# Mutations at the interface of a minibinder and a Burkholderia cenocepacia metallophosphoesterase family protein

Target sequence: MRYAVFSDAHGRLRHIDAVLNEADRLGVAGVISIGDLIDVKLSKTFQSRIRLPVAEVADHVSEVANLTAHCVRIRGNQEERFLRVARVDELTTSEAMLFLGPFEFNLPGYRFAHGHQFNWCHINECLRYPEVGMNVETLFHGHRHRRQILRRPRCARASDRYEEVDIVLNRPIELLSSEQTLVDVGPLFVDGVWVLFDAEAGTVTYLRSDSPS

Starting design, a 94-residue minibinder: DDYIRDILKLLLRVLKEMLEAVRDSDNPELKEFLEEAIEILEKALERMDDDDDDDDDDRYEELIEQVMDFLEAAQNYHPIDYKDYLKTIRRSRN

Co-folded model of the target and the binder:
Amino acid sequence: MRYAVFSDAHGRLRHIDAVLNEADRLGVAGVISIGDLIDVKLSKTFQSRIRLPVAEVADHVSEVANLTAHCVRIRGNQEERFLRVARVDELTTSEAMLFLGPFEFNLPGYRFAHGHQFNWCHINECLRYPEVGMNVETLFHGHRHRRQILRRPRCARASDRYEEVDIVLNRPIELLSSEQTLVDVGPLFVDGVWVLFDAEAGTVTYLRSDSPS
Amino acid sequence: DDYIRDILKLLLRVLKEMLEAVRDSDNPELKEFLEEAIEILEKALERMDDDDDDDDDDRYEELIEQVMDFLEAAQNYHPIDYKDYLKTIRRSRN
Repeated sequence: MRYAVFSDAHGRLRHIDAVLNEADRLGVAGVISIGDLIDVKLSKTFQSRIRLPVAEVADHVSEVANLTAHCVRIRGNQEERFLRVARVDELTTSEAMLFLGPFEFNLPGYRFAHGHQFNWCHINECLRYPEVGMNVETLFHGHRHRRQILRRPRCARASDRYEEVDIVLNRPIELLSSEQTLVDVGPLFVDGVWVLFDAEAGTVTYLRSDSPS
Repeated sequence: DDYIRDILKLLLRVLKEMLEAVRDSDNPELKEFLEEAIEILEKALERMDDDDDDDDDDRYEELIEQVMDFLEAAQNYHPIDYKDYLKTIRRSRN
């Protein structure tokens, strides 16, 4: 069973379409969006006494909802913020399903979550990661907008350091059951990079799919 | 101003439309889940309208999460244990 996994599309329709077309060509068993499918246009400091029309809050809501109707859609911080600021009664049911996704999705040995719900460890500007319990084998996440794979032995202490794994596009990386692995899928909206996850082989491969013109 | 109320209203609308869409299907467990979830959400909204604010926030959030998990499973054709969802939702009723 293989899965297409992408994160942080932020409303970039052409990048979403390119992932879905390639996922279809590869015959994946499912497509998983790790959240932030839409982009709230309002600044983080914006406050309003009333809710705003959908069109003022985000672009392409209907189109993103339609394109991703058959994806697993994990809720990111952008979806949560949309629910707080938009006139949600304007949404059709199809559009509403875009925002009513779960906080996480799970397969045996594999956890998928956006990441905004975790505490984050900040070692330096380049080494930042979510804190999870040692019982988690593999976490797929996004949120930080940076491709990164970190791993450490499952017998390690929570204070032990992670080793960063070099990512090369199109080269499979093994997910070992003896290790805890954090897979930052990275931001789809930046360069169209996503992850092919092979659950049977226990591998992840970063792929780039260009949008058709 | 009431984030939880707005989410409950949205969920209620989605569940009612789903129940209408499956009215003619031969899946009594799905219909039972939808009917009971709708009733629980309607009662939750009534309690919020009675200005009994904030004493059940954790339960409302748990109810919302359980219904959202159900919607994801139903949409993606995962195996659905309706009895397990019903037990969880019934516990959130109080």

The site combines target helices bearing Leu83, Thr93, Ala96 and Met97 with loops that include Ala69 to Arg73 and Leu100 to Glu104. Its nonpolar side chains are interspersed with backbone groups and charged residues such as Arg51 and Arg75. The starting binder meets it mainly through helices 1 and 3. Every structure and effect on binding described here is computed, not measured.

## Trial 1: R13E and E65K

R13E with E65K is predicted to be severely damaging. Binder Arg13 originally hydrogen-bonds to the backbone of target Asp89 and Leu91, while binder Glu65 only grazes target Phe103. The variant has no reliable pose. Glutamate cannot donate hydrogen bonds as arginine does, a plausible cause, although either charge reversal could be responsible.

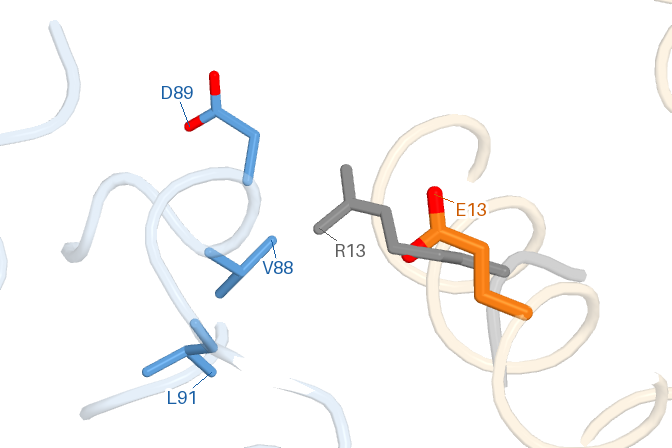
R13E near target Val88, Asp89 and Leu91, with the old side chain gray, the new one orange and target residues blue. Each close-up shows one of several predicted models, with close polar atoms joined by dashes; the text follows the consensus of the predictions, so the two can differ.

## Trial 2: L11I, R13E and Q75K

Combining L11I, R13E and Q75K makes the design far less likely to bind, by the model. In the starting design, binder Leu11 rests on target Leu100 and binder Gln75 hydrogen-bonds to the backbone of target Ala69. The variant cannot be placed with confidence. Suspicion falls again on R13E, without isolating it.

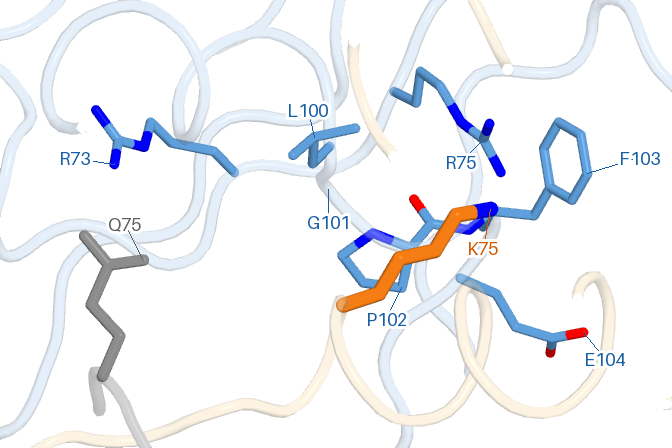
Q75K, overlaid on the earlier pose, with target Arg73, Arg75 and Leu100 to Glu104.

## Trial 3: L71K

L71K alone is predicted to be damaging. Binder Leu71 lies against target Met97, and with lysine no dependable pose emerges. A charged amine probably suits this nonpolar contact poorly.

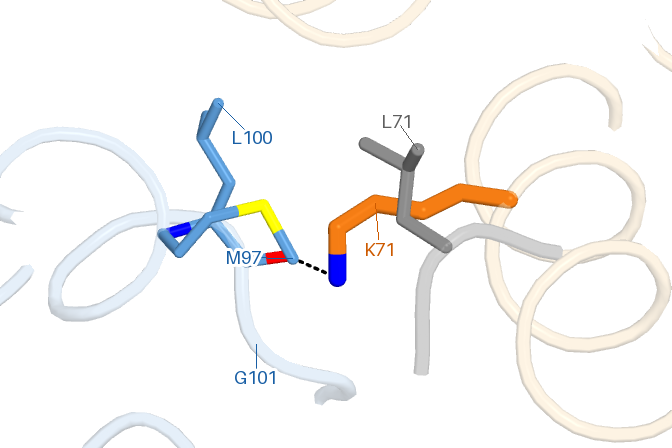
L71K with target Met97, Leu100 and Gly101.

## Trial 4: E72N

The prediction for E72N is advantageous. Binder Glu72 packs against target Val72, Pro102 and Phe105, whereas asparagine sits against Gly101 and Pro102 and hydrogen-bonds to the Leu100 backbone. Its amide can donate to a carbonyl, which may outweigh the loss of two other contacts, binder Met68 with target Arg75 and binder Gln75 with target Ala69. This variant becomes the running best.

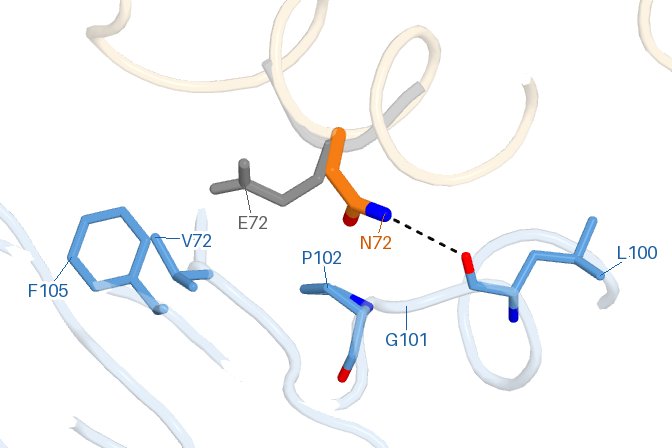
E72N with target Val72, Leu100, Gly101, Pro102 and Phe105.

## Trial 5: Y3W, E17I and N72R

Together, Y3W, E17I and N72R are predicted to be highly damaging, and leave no credible pose. They enlarge binder Tyr3, which packs on target Leu83 and Arg84, remove the hydrogen bond from binder Glu17 to target Thr93, and replace the compact Asn72 with a long cation. Any of these could explain the result.

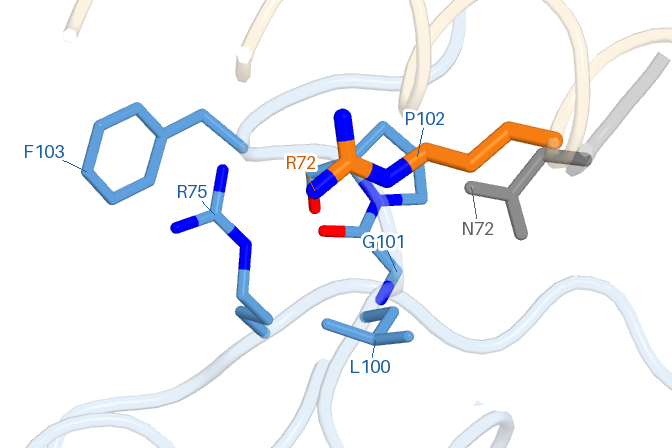
N72R, overlaid on the earlier pose, with target Arg75 and Leu100 to Phe103.

## Trial 6: L11I and Y77H

L11I and Y77H are predicted to be tolerated, with no clear change, so the running best stands. Isoleucine keeps the binder's contact with target Leu100, and neither residue at binder position 77 engages the target steadily. L11I therefore seems an unlikely cause of the second trial's result.

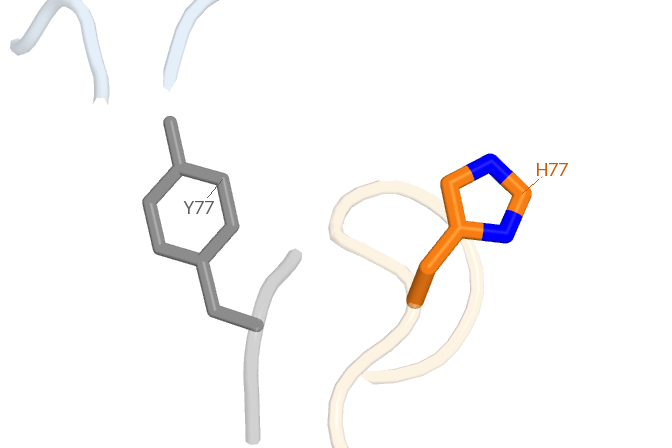
Y77H, with the old binder overlaid on the new pose and no target residue close enough to draw.

## Trial 7: D57I

With D57I, the design is about as likely to bind, by the model. Position 57 of binder helix 3 makes no lasting target contact as either residue, and the mutation is not retained.

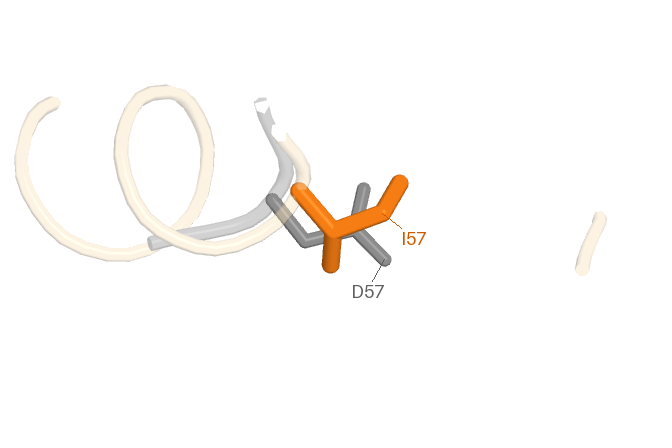
D57I, with no target residue near enough to draw.

## Trial 8: M68Y and N76R

The pairing of M68Y and N76R is predicted to be damaging. Binder position 68 trades packing on target Leu100 for packing and a hydrogen bond with target Arg75. Binder position 76 leaves target Val72 and merely brushes Phe105. The new polar contact apparently fails to repay the lost nonpolar ones.

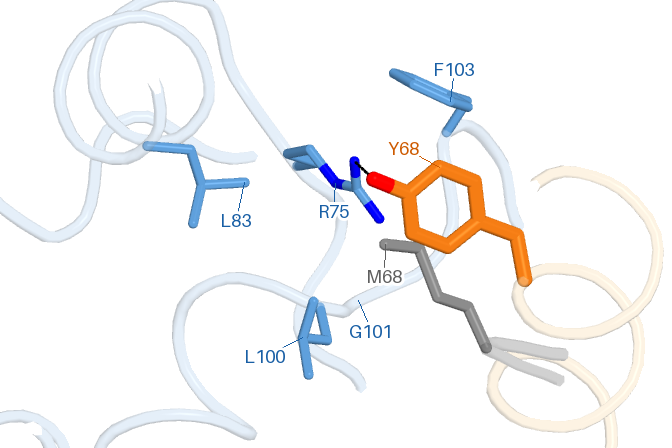
M68Y with target Arg75, Leu83, Leu100, Gly101 and Phe103.

## Trial 9: N72D

N72D leaves the design less likely to bind, by the model. Aspartate still touches target Pro102 but loses the Gly101 contact and the bond to the Leu100 backbone. Since it nearly matches asparagine in size, the neutral amide appears to matter, beyond simply being shorter than glutamate.

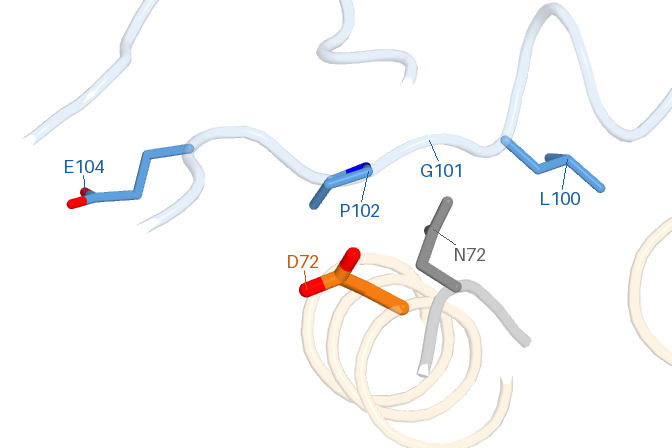
N72D with target Leu100, Gly101, Pro102 and Glu104.

## Trial 10: E17W, E65Q and D69H

E17W, E65Q and D69H prove damaging in the prediction. Tryptophan packs on target Thr93 without glutamate's hydrogen bond. Binder position 65 exchanges a salt bridge with target Arg75 for packing on Phe103, and binder position 69 stays marginal to target Pro102. The pose shifts, bringing binder Val14 onto target Met97 and binder Met68 onto target Arg75, so blame is hard to assign.

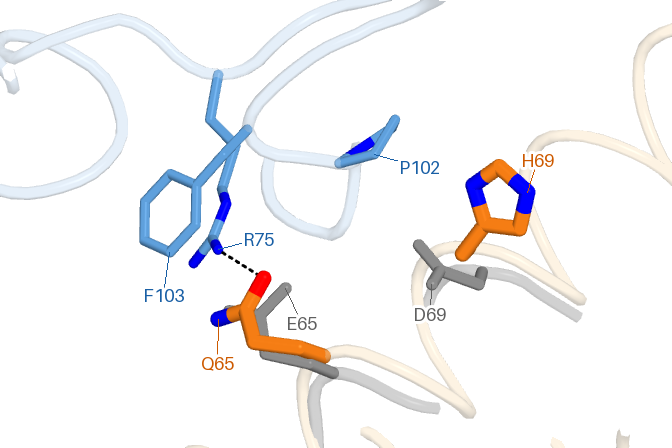
E65Q and D69H with target Arg75, Pro102 and Phe103.

## Trial 11: D6I and M68A

D6I with M68A is predicted to be advantageous. Binder Ile6 forfeits the aspartate's salt bridge to target Arg51 but packs against both Arg51 and Val88, while binder Asp2 takes up a bridge to Arg51. Binder Ala68 touches target Pro102 in place of Leu100. Binder Tyr3 also gains target Glu80, and binder Glu65 gains Pro102. Wider nonpolar packing and reduced bulk may both help, and the pair enters the running best.

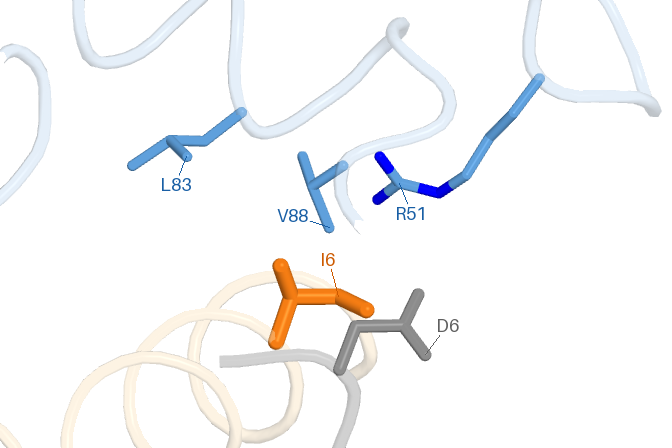
D6I with target Arg51, Leu83 and Val88.

## Trial 12: D2Q and P28V

The model finds D2Q and P28V tolerated, with no evident gain, and neither is kept. Binder Gln2 loses the salt bridge to target Arg51, suggesting that this bridge contributes little. Position 28, in binder helix 2, has no steady target contact before or after.

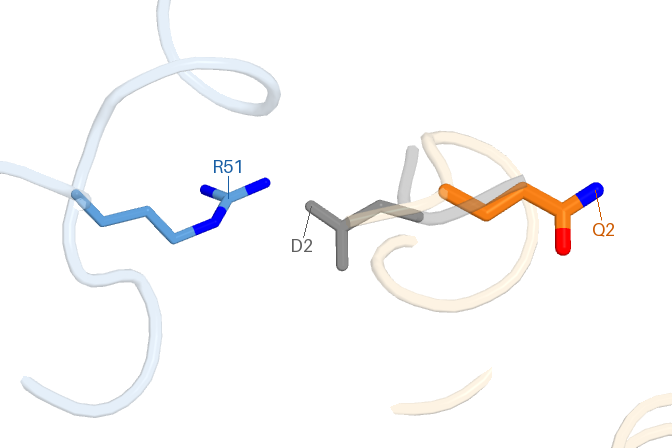
D2Q with target Arg51.

## Trial 13: R13L and V14H

A design carrying R13L and V14H is much less likely to bind, by the model, and its pose is uncertain. Leucine cannot reproduce the bond from binder Arg13 to the target Leu91 backbone. Histidine puts a larger, polar ring where binder Val14 fits against target Thr93 and Met97. Either change could be costly.

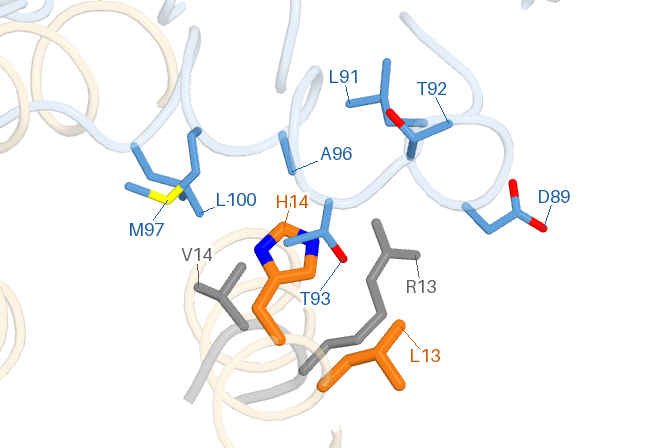
V14H and R13L, overlaid on the earlier pose, with target Asp89, Leu91, Thr93, Ala96, Met97 and Leu100.

## Trial 14: I64F, A68D and Y77E

The set I64F, A68D and Y77E is predicted to be damaging. Binder Asp68 leaves target Pro102 for Phe103 and a salt bridge with Arg75. Binder position 64 loses its faint contact with that arginine, and position 77 loses its packing on target His70. The pose moves: binder Val14 and Asn72 gain contacts, but binder residues 2, 3 and 6 lose target Arg51, Glu80 and Val88, respectively. The new salt bridge seems insufficient compensation.

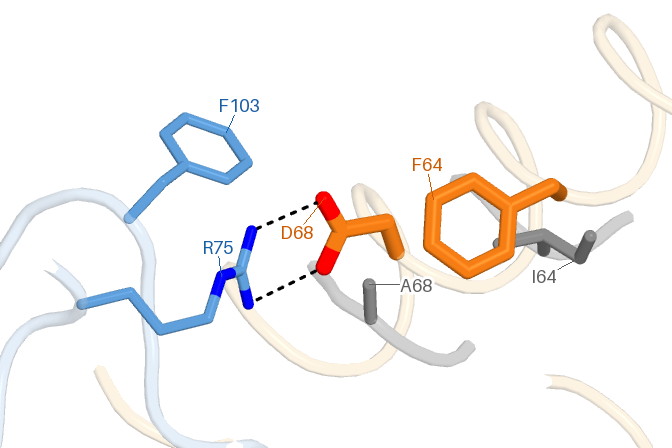
A68D and I64F with target Arg75 and Phe103, the old binder overlaid on the new pose.

## Trial 15: D69Q and N76T

D69Q and N76T make the design more likely to bind, by the model. Where binder Asp69 scarcely reaches target Pro102 and Glu104, glutamine packs on the proline and hydrogen-bonds to the Glu104 backbone. Binder Glu65 also bonds to that backbone, giving up its bridge to target Arg75. Binder Thr76 replaces a bond to the target Cys71 backbone with packing on Val72. A longer, neutral side chain may sit better beside the acidic Glu104, though credit cannot be divided. Both mutations are carried forward.

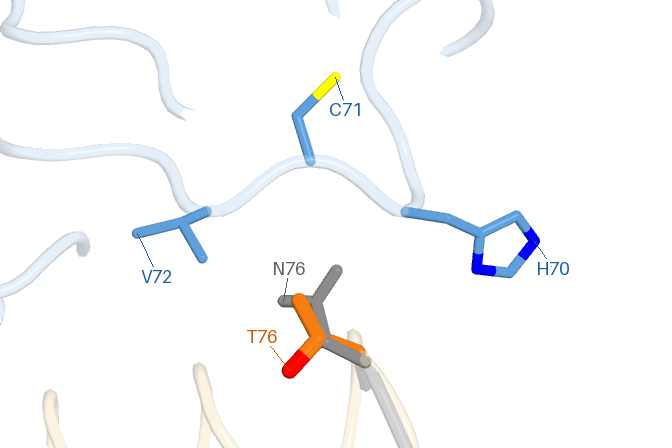
N76T with target His70, Cys71 and Val72.

## Trial 16: L11M, E17D and E32S

The combination of L11M, E17D and E32S is predicted to be advantageous and becomes the running best. Binder Met11 still lies on target Leu100, and binder Asp17 keeps the hydrogen bond to target Thr93 without glutamate's packing. Binder position 32 remains without steady contact. Binder Arg13 regains the target Asp89 backbone and binder Leu71 reaches target Leu100. These indirect gains suggest a closer fit, but no single mutation explains it.

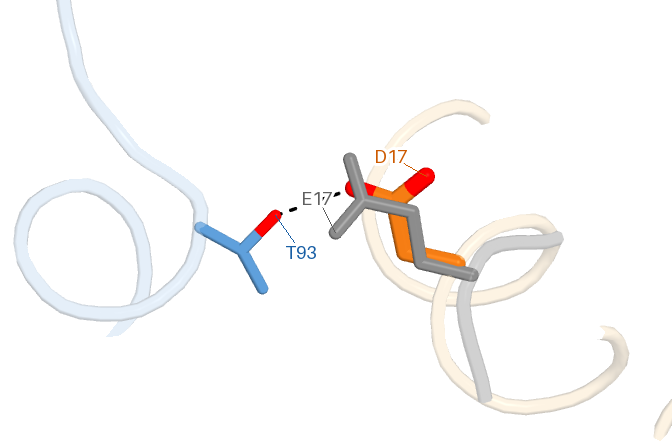
E17D with target Thr93.

## Trial 17: D24G, K83A and K87R

D24G, K83A and K87R are tolerated in the prediction, making no appreciable difference, and are not adopted. These positions, in a binder loop and helix 4, form no persistent target contacts in either design.

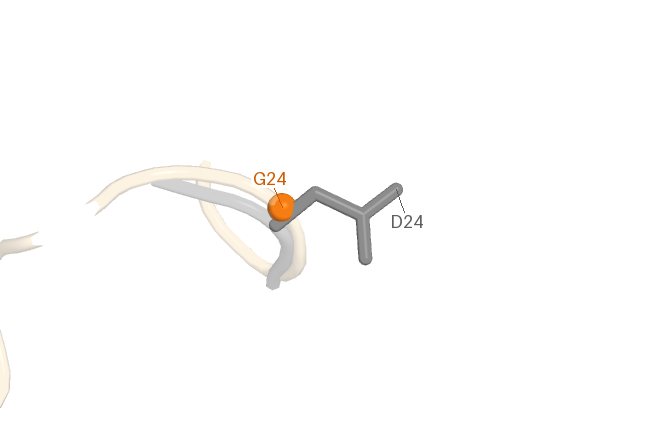
D24G, with no target residue within drawing distance.

## Trial 18: N27E and Q75A

With N27E and Q75A, the design is roughly as likely to bind, by the model, and the running best is unchanged. Binder position 27 has no steady contact either way. Binder Gln75 hydrogen-bonds to target Arg73 and the Ala69 backbone and packs on Ala69 and Met97, whereas alanine retains only the bond from its own backbone to target His70. The contacts do not explain why so much can be lost so cheaply.

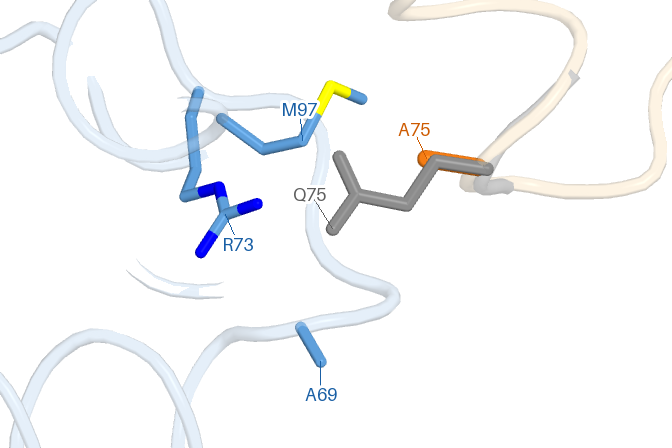
Q75A with target Ala69, Arg73 and Met97.

## The resulting design

The best design overall comes from trial 16 and carries D6I, L11M, E17D, E32S, M68A, D69Q, E72N and N76T. It has a confidently modelled interface and is far more likely to bind than the start, by the model.

Final sequence: DDYIRIILKLMLRVLKDMLEAVRDSDNPELKSFLEEAIEILEKALERMDDDDDDDDDDRYEELIEQVAQFLNAAQTYHPIDYKDYLKTIRRSRN

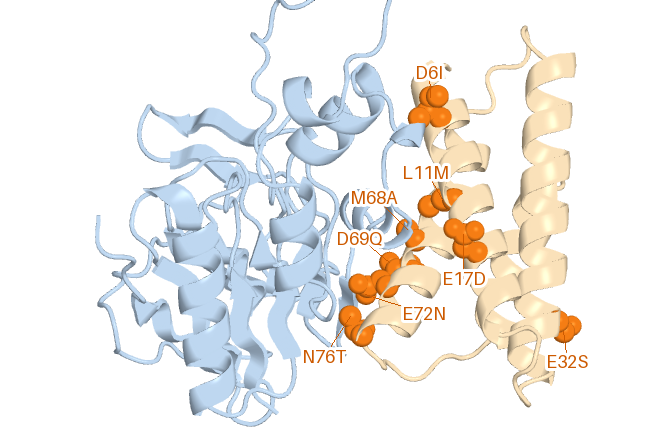
The final complex, with the target pale blue, the binder pale orange and side chains differing from the start as orange spheres.

## What this target wants from a binder

The predictions favor a nonpolar face on binder helix 1. Tyr3 and Ile6 meet the region around target Leu83 and Val88, while Ile7, Leu10, Met11 and Val14 gather around target Leu100, joined by Leu71 from helix 3. Beside this face, they favor binder Arg13 against the backbone of target Asp89 and Leu91, and an acidic residue at binder position 17 bonding to target Thr93. Every replacement of Arg13 fares much worse, though always alongside other mutations.

Along the target's Pro102 loop, the favored binder has a small residue at 68, neutral amides at 69 and 72, and Glu65 bonding to the backbone. Binder Thr76 packs on target Val72. Of these preferences, only asparagine at 72 is established by single mutations.

The predictions argue against lysine at binder position 71 and acids at 72, and less directly against bulk or charge at 68 and histidine at 14. Salt bridges to target Arg51 and Arg75 appear dispensable, as does the side chain of binder Gln75, and mutations confined to positions away from the target bring no predicted gain.